Fitting a helical minibinder to a Streptomyces peptidoglycan binding-like protein

A surface that mixes aromatic rings with charged side chains asks two things of a binder. The rings offer nonpolar area to cover, while the polar groups beside them need either water or a new partner. The site considered here, on a peptidoglycan binding-like domain-containing protein from Streptomyces, is such a surface, with phenylalanine and tryptophan close to lysine, arginine and glutamate.

The target sequence is: MNLLPARAAASAALTVSLLLGSAAAASAASAPAEPDLTGLSCGYDNRTPPPPVTLGAKGRTVMEARCLLTFWTGLQATEEEPRDVFGPDAESATRFFQEKRGLPGTGVVDAATWTELRHS

The starting minibinder, 69 residues long, is: QRLKKFTRKDREEFLRAARYFAEFIERMEEESGKPLDFERELRDFKKRLKARYGDKITDEEMEELLEES

Predicted structure:
Amino acid sequence: MNLLPARAAASAALTVSLLLGSAAAASAASAPAEPDLTGLSCGYDNRTPPPPVTLGAKGRTVMEARCLLTFWTGLQATEEEPRDVFGPDAESATRFFQEKRGLPGTGVVDAATWTELRHS
Amino acid sequence: QRLKKFTRKDREEFLRAARYFAEFIERMEEESGKPLDFERELRDFKKRLKARYGDKITDEEMEELLEES
């Protein structure tokens, strides 16, 4: 979907730039103690589902939500919004993801949102 | 080298993540009013795809899928 014309160089980079390291290939099989940035489970909070996450939340559950959002959307941490803080950027990524999955765009990672984050 | 199976579910997941990434980056740029370093974001995104799928598809196959997205 990178069809926007102003980003032609970026689209070419998408096709030519290969970031094809295979290091975390054993990813989703079981995330022991270490966090796994590769998607459907990151290992910070393995409850099914974790508690809801809302703006202002902090801690391991936020790390899980952000890690899954990073997989789906590219959300990245900043100095202002580190990986264990659910701030405005995480809320925006959550609303975007909810919209793409046909969920209400609340920005709150509720049980339904957790389910969708963990499934393709 | 022996690759694991790249399933239809894996392919669908890959393509959705790529499409969401492109759309979300545009939205963040619009909302912040600041240009993003798209080449860095794309590089980081490709690293994440490789981490997840690199034992299931070749570099060439991954590139082909990204062109389809």
């Amino acid at each position: 979907m990178n069809l926007l014309p102003a980003r032609a160089a970026a689209s070419a980079a998408l096709t030519v730039s290969l970031l094809l390291g295979s290091a975390a290939a054993a990813s989703a099989a079981s995330a022991p103690a270490e966090p796994d940035l590769t998607g459907l489970s990151c290992g910070y909070d393995n409850r099914t589902p974790p508690p809801p996450v809302t703006l202002g939340a902090k801690g391991r559950t936020v790390m899980e939500a952000r890690c899954l959002l990073t997989f789906w959307t590219g959300l990245q941490a900043t100095e202002e919004e580190p990986r264990d803080v659910f701030g405005p950027d995480a809320e925006s990524a959550t609303r975007f993801f909810q919209e793409k999955r046909g969920l209400p765009g609340t920005g709150v990672v509720d049980a339904a949102t957790w389910t969708e984050l963990r499934h393709s | 080298q022996r690759l694991k199976k790249f399933t239809r579910k894996d392919r669908e997941e890959f393509l959705r993540a790529a499409r969401y990434f492109a759309e979300f980056i545009e939205r963040m740029e619009e909302e912040s009013g600041k240009p993003l370093d798209f080449e860095r974001e794309l590089r980081d995104f490709k690293k994440r795809l490789k981490a997840r799928y690199g034992d299931k598809i070749t570099d060439e196959e991954m590139e082909e899928l990204l062109e389809e997205s």

None of these binders has been made or assayed, so all structures and binding effects are predictions. The binder has three helices, and the first two face a mostly helical site formed largely by target residues Thr70 to Gln76 and Asp89 to Arg101. Every edit is to the binder, and each mutant is built from, and compared with, the best design so far.

The first mutant combines Glu23→Tyr with Leu66→Val and is expected to be a much weaker binder. Glu23, on helix 1, lies against the target's Phe96 and forms a salt bridge with its Lys100, while Leu66, on helix 3, has no lasting contact. The mutant cannot be placed reliably on the target. Losing the charge pair may hurt, as may valine's poor fit to helices, and neither edit is kept.

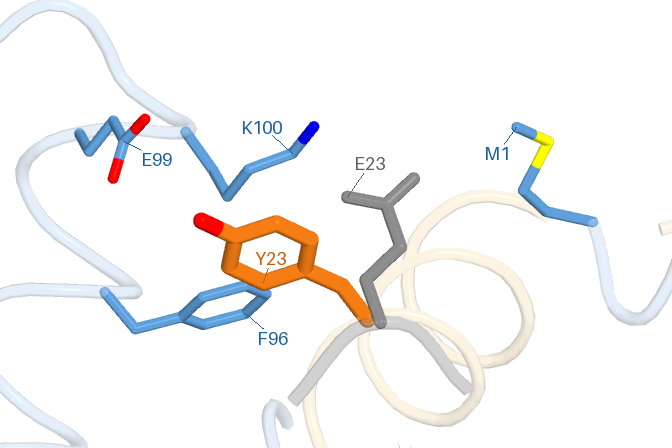
Glu23→Tyr is overlaid on the earlier pose, with the old side chain gray, the new one orange, and target residues Met1, Phe96, Glu99 and Lys100 blue. The close-ups each come from a single predicted structure, whose polar contacts are dashed; the text goes by what most predictions agree on, which may be fewer bonds.

With Phe45→Tyr, the design is more likely to bind, by the model. On helix 2, the phenylalanine only grazes the target's Phe71. Tyrosine hydrogen-bonds to that residue's backbone and rests against target Gly74, so the added hydroxyl seems to give the ring a polar anchor. The binder's Phe21 also gains contact with target Thr73. Tyr45 is carried forward.

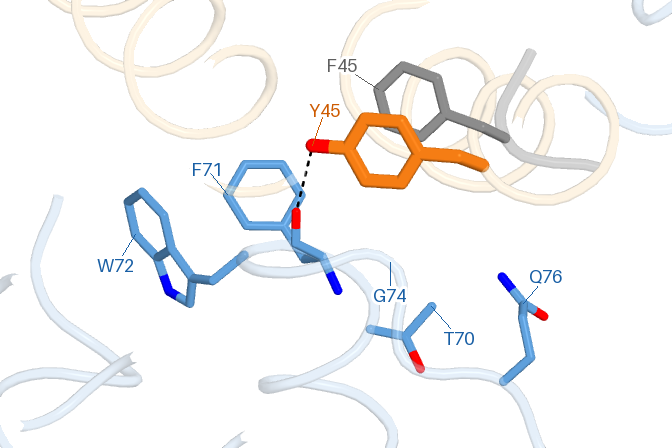
Phe45→Tyr is shown with target residues Thr70, Phe71, Trp72, Gly74 and Gln76.

Tyr20→Ile together with Asp59→Tyr is expected to give a far weaker binder. From helix 1, Tyr20 nestles among the target's Trp72, Phe96, Phe97 and Lys100 and hydrogen-bonds to its Arg101. Asp59, on helix 3, has no regular target partner. The mutant has no dependable pose; the loss of Tyr20's contacts is a plausible cause, but the two edits cannot be separated. Both are dropped.

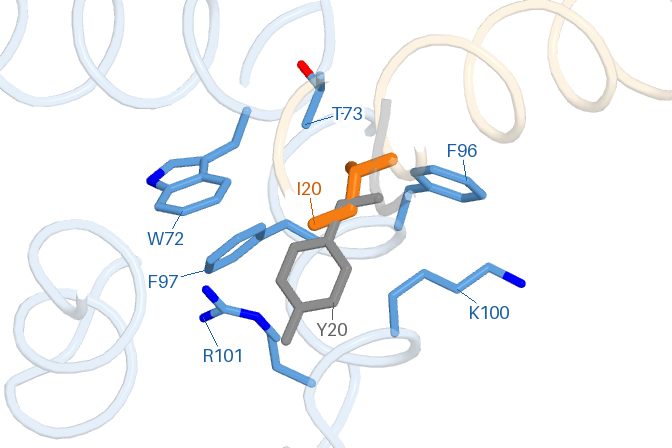
Tyr20→Ile appears among target residues Trp72, Phe96, Phe97, Lys100 and Arg101.

Arg27→Tyr makes binding more likely, by the model. The arginine on helix 1 touches target Phe96 and pairs with target Glu99. In a shifted pose, tyrosine gives up that salt bridge and lies against the target's Ser92 and Phe96. A broad ring may cover this stretch of helix better than a flexible, charged chain. Tyr27 joins the best design so far.

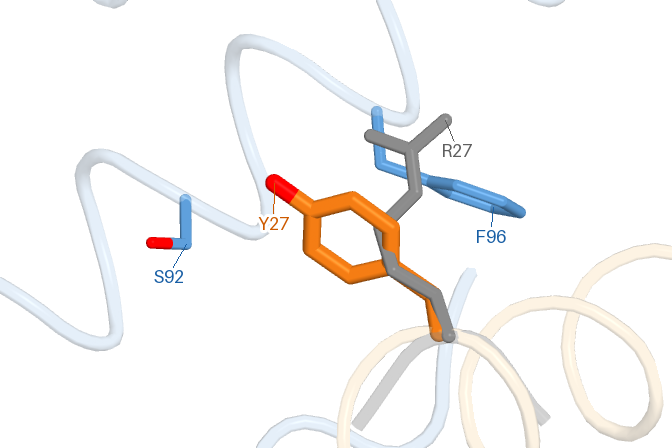
Arg27→Tyr is shown by target Ser92 and Phe96, with the old binder overlaid on the new pose.

The mutant carrying Ala22→Phe and Arg48→Val is expected to be a much stronger binder. Position 22, on helix 1, has no consistent target contact before or after. On helix 2, Arg48 touches target Thr70, whereas valine meets both Thr70 and Phe71. The pose adjusts, and the binder's Arg16 now leans on target Arg101. A compact nonpolar group may suit the Phe71 ring, and Phe22 could act through the binder's own fold, but neither edit is tested alone. Both are kept.

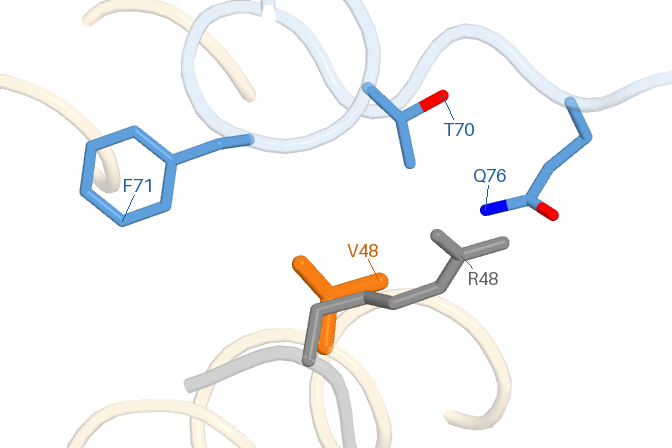
Arg48→Val is shown beside target residues Thr70, Phe71 and Gln76.

Arg16→Glu leaves the design about as likely to bind, by the model. Arg16, on helix 1, contacts the target's Trp72 and Arg101 and hydrogen-bonds to the backbone of its Ser120, at the price of bringing like charges together. As the pose shifts, glutamate keeps the Trp72 contact and forms a salt bridge with Arg101, but loses the hydrogen bond. The tidier charge pairing brings no evident gain, so arginine stays.

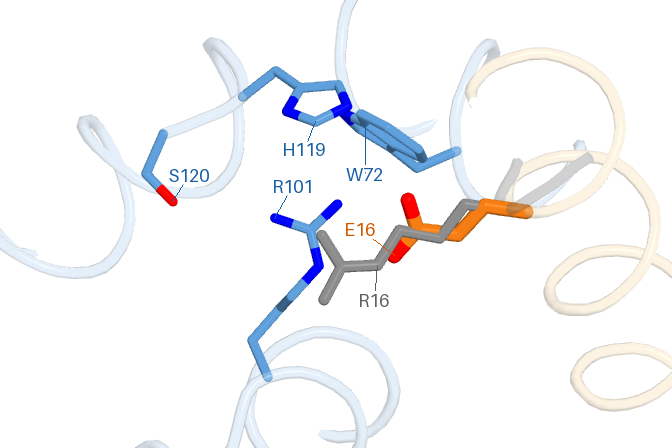
Arg16→Glu is drawn with target residues Trp72, Arg101, His119 and Ser120.

The opposite charge swap, Glu31→Arg, is expected to bind with similar strength. In the best design so far, Glu31 on helix 1 hydrogen-bonds to target Ser92 and forms a salt bridge with target Arg95. Arginine merely brushes Ser92 in a shifted pose. Those polar bonds may be worth little more than the bonds to water they replace. The edit is not adopted.

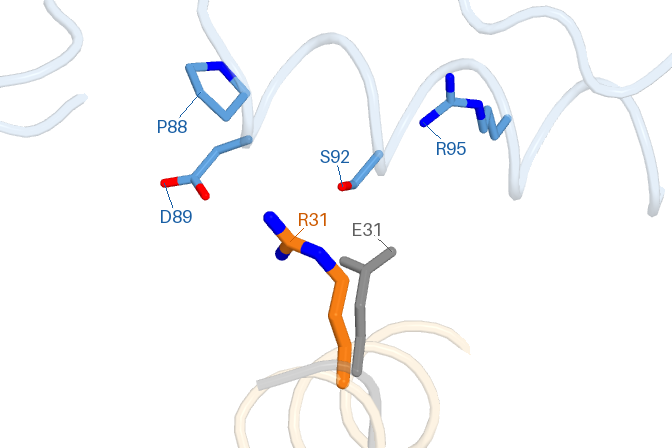
Glu31→Arg appears near target residues Pro88, Asp89, Ser92 and Arg95.

Gln1→Asn makes no appreciable difference to the modelled likelihood of binding. Although the pose moves, neither amide holds a contact with the target from this loop at the binder's tip. Gln1 remains.

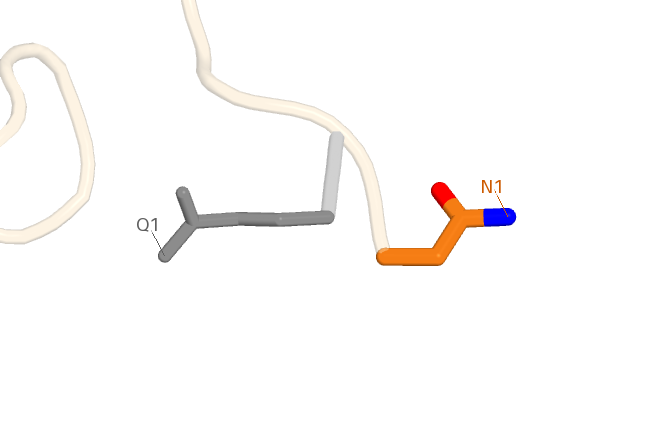
Gln1→Asn is shown with the old binder overlaid on the new pose and no target residue near enough to draw.

After Glu13→Gln, the expected binding strength is much the same. This helix 1 glutamate touches the target's Phe71 and Ser120, and glutamine retains only Phe71. Neither the charge nor the Ser120 contact appears essential, and the edit is set aside.

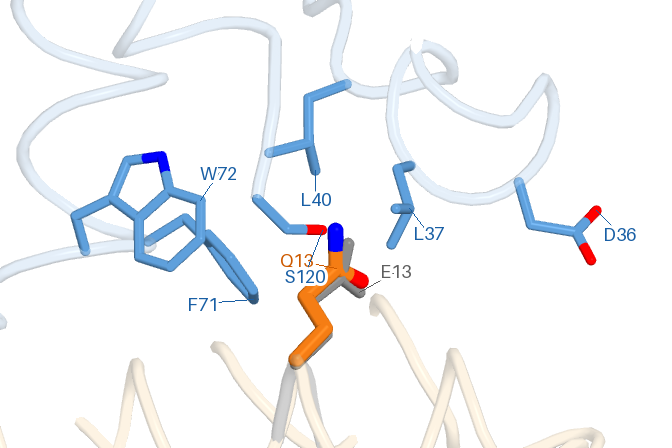
Glu13→Gln is shown with target residues including Leu40, Phe71, Trp72 and Ser120.

The Arg52→Met mutant is about equally likely to bind, by the model. From helix 2, arginine lies against target Leu40 and Phe71; methionine, with the binder shifted, meets target Leu3 and Phe71. Both offer a long chain to the ring, which may be all it needs here. Arg52 is retained.

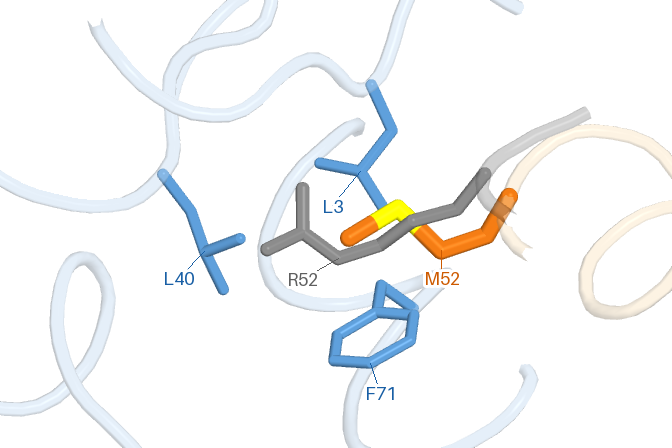
Arg52→Met is drawn beside target residues Leu3, Leu40 and Phe71.

Arg16→Asp yields a binder expected to be neither stronger nor weaker. The short aspartate scarcely reaches target Trp72 and loses arginine's contacts with target Arg101 and Ser120. Relief of charge repulsion might offset those losses, or the position may simply contribute little. The design keeps Arg16.

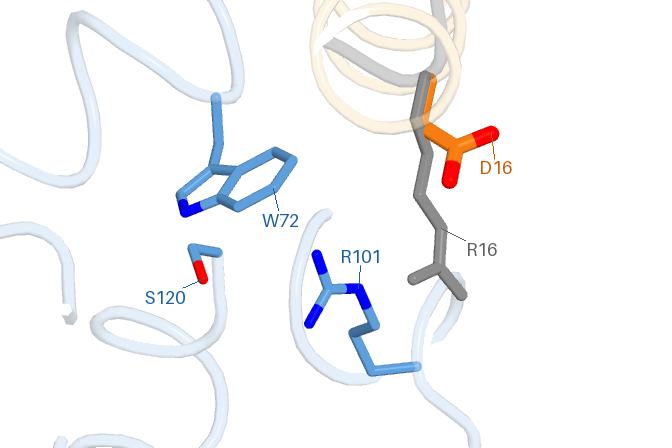
Arg16→Asp appears with target residues Trp72, Arg101 and Ser120.

With Tyr20→Asn, the model finds binding about as likely as before. Asparagine gives up much of tyrosine's packing and its bond to target Arg101, but still touches target Phe96 and hydrogen-bonds to the backbone of target Trp72. The pose shifts, bringing the binder's Phe24 against target Leu75. A ring is thus not required here. The new hydrogen bond, which an isoleucine side chain cannot make, may compensate, though the isoleucine mutant also differs elsewhere. Tyr20 stays.

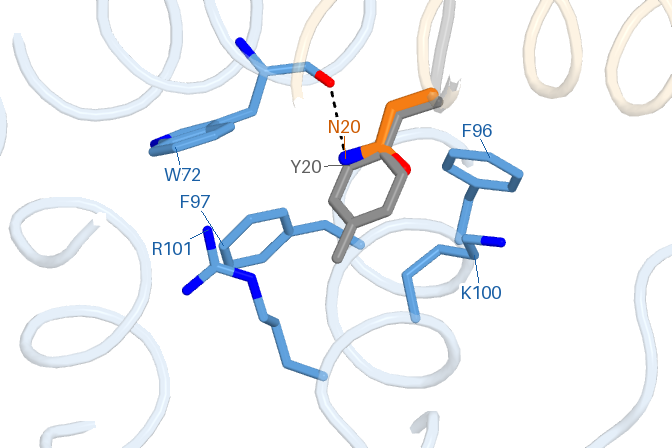
Tyr20→Asn is shown among target residues Trp72, Phe96, Phe97, Lys100 and Arg101.

Pairing Phe21→Leu with Tyr27→Glu is expected to weaken binding. On helix 1, Phe21 spans target Thr73 and Gly74, while leucine reaches only Thr73. Glu27 just skims target Phe96 and loses tyrosine's contact with target Ser92. In the shifted pose, the binder's Tyr20 and Phe24 gain packing, but its Glu31 loses its polar bonds and its Val48 leaves target Thr70. Reduced aromatic coverage is a reasonable explanation, without singling out either edit. Neither is kept.

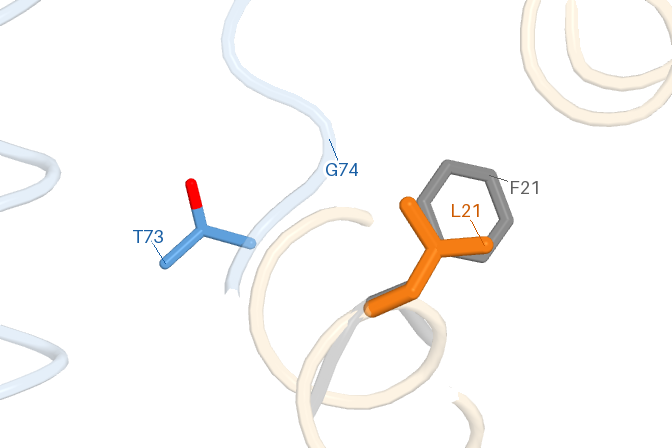
Phe21→Leu is drawn next to target residues Thr73 and Gly74.

Phe24→Val makes the design less likely to bind, by the model. From helix 1, Phe24 touches the target's Thr73, Ala93 and Phe96, bridging both segments of the site. Valine misses Ala93, and as the pose shifts, binder Phe21 parts from target Thr73 and binder Tyr27 from target Ser92. The large ring apparently helps seat its neighbours, and it is retained.

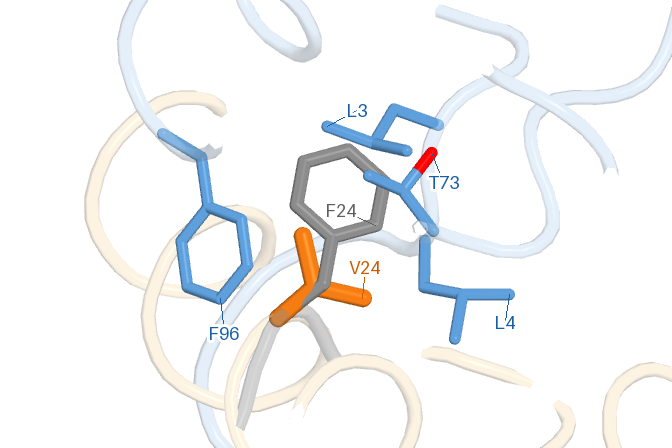
Phe24→Val is shown by target Leu3, Leu4, Thr73 and Phe96, with the old binder overlaid on the new pose.

Glu23→Lys plus Phe24→Ile is expected to produce a far weaker binder. Lysine still touches target Phe96, but replaces the salt-bridge partner of target Lys100 with another positive charge. Isoleucine, like valine, contacts target Thr73 and Phe96 without reaching Ala93. The binder shifts, its Phe21 losing target Thr73 and its Glu31 losing the bond to target Ser92. Both edits could contribute, and both are discarded.

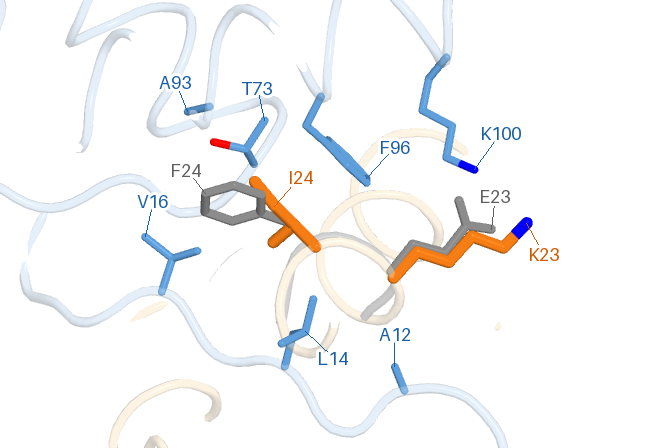
Glu23→Lys and Phe24→Ile appear with target residues including Thr73, Ala93, Phe96 and Lys100, with the old binder overlaid on the new pose.

The Ala17→Leu mutant is much less likely to bind, by the model. Alanine's methyl group, on helix 1, sits against the target's Phe71 and Trp72. Leucine touches the same rings, but the binder adopts a different pose. There is probably too little room for the larger side chain in the original arrangement, so Ala17 stays.

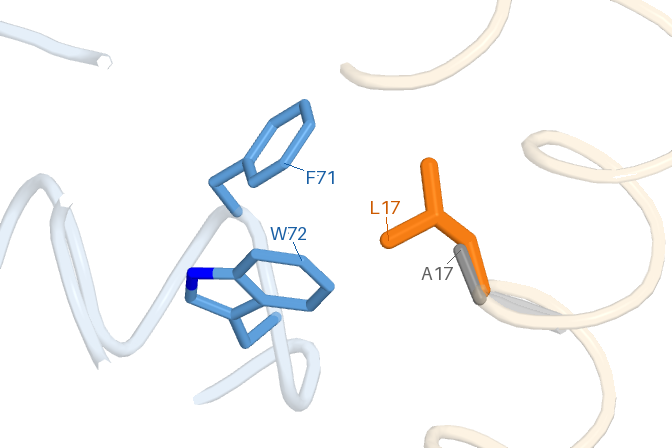
Ala17→Leu is shown against target Phe71 and Trp72, with the old binder overlaid on the new pose.

Arg16→Thr leaves the expected binding strength essentially unchanged. In a shifted pose, threonine keeps contact with target Trp72 but not with target Arg101 or Ser120. Alongside glutamate and aspartate, it suggests a position tolerant of varied size and charge. The edit is not carried forward.

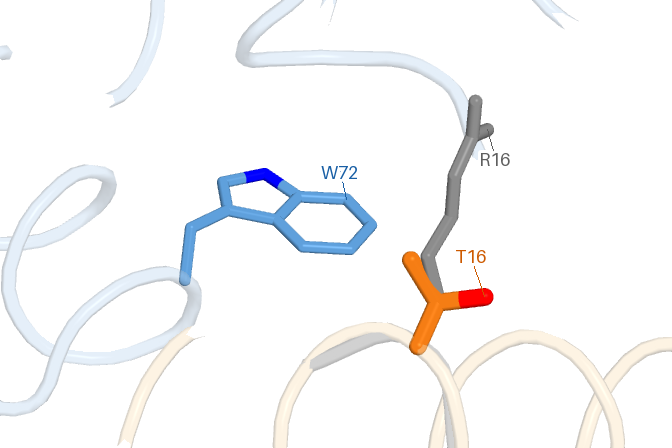
Arg16→Thr is drawn beside target Trp72, with the old binder overlaid on the new pose.

For Glu31→Thr, binding is about as likely as before, by the model. The pose shifts, and threonine makes no persistent contact in place of glutamate's bonds to target Ser92 and Arg95. As with arginine here, those bonds seem dispensable. Glu31 remains.

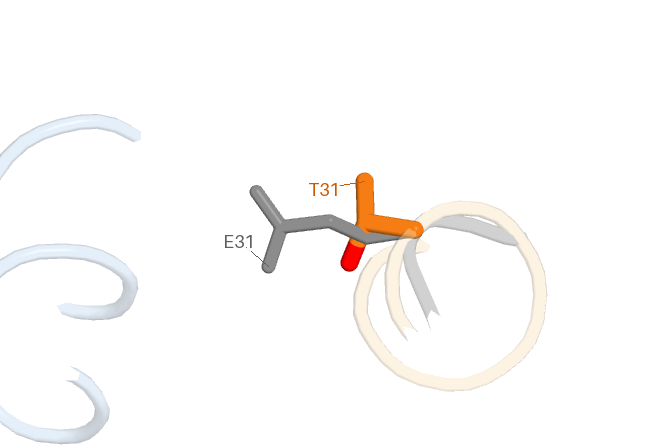
Glu31→Thr is shown with the old binder overlaid on the new pose and no target residue within drawing range.

The best design overall carries Ala22→Phe, Arg27→Tyr, Phe45→Tyr and Arg48→Val. It is expected to be a much stronger binder than the start, and its interface is modelled with confidence.

Its sequence is: QRLKKFTRKDREEFLRAARYFFEFIEYMEEESGKPLDFERELRDYKKVLKARYGDKITDEEMEELLEES

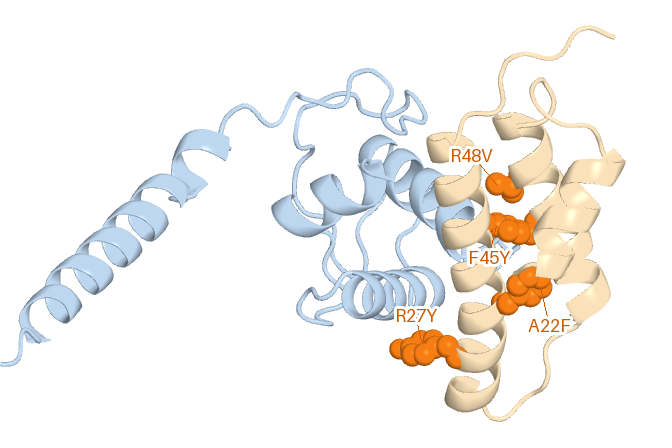
The final complex shows the target in pale blue and the binder in pale orange, with side chains that differ from the start as orange spheres.

On binder helix 1, the predictions favor a small alanine at 17 against target Phe71 and Trp72, phenylalanine at 24 across target Thr73, Ala93 and Phe96, and tyrosine at 27 over target Ser92 and Phe96. Position 20 accepts tyrosine or asparagine, both of which pack and hydrogen-bond. On helix 2, they favor tyrosine at 45, bonded to the backbone of target Phe71. The binder's Val48 and Phe22 are supported only as a pair, and the case for keeping its Phe21 and Glu23 also rests on double edits.

Binder positions 13, 16, 31 and 52 tolerate the substitutions tried, with no predicted gain from adjusting their charges. The changes the predictions disfavor are added bulk at 17, a smaller branched side chain at 24, trading tyrosine for a charged residue at 27 and, more tentatively, removing the negative charge at 23 that faces the target's Lys100.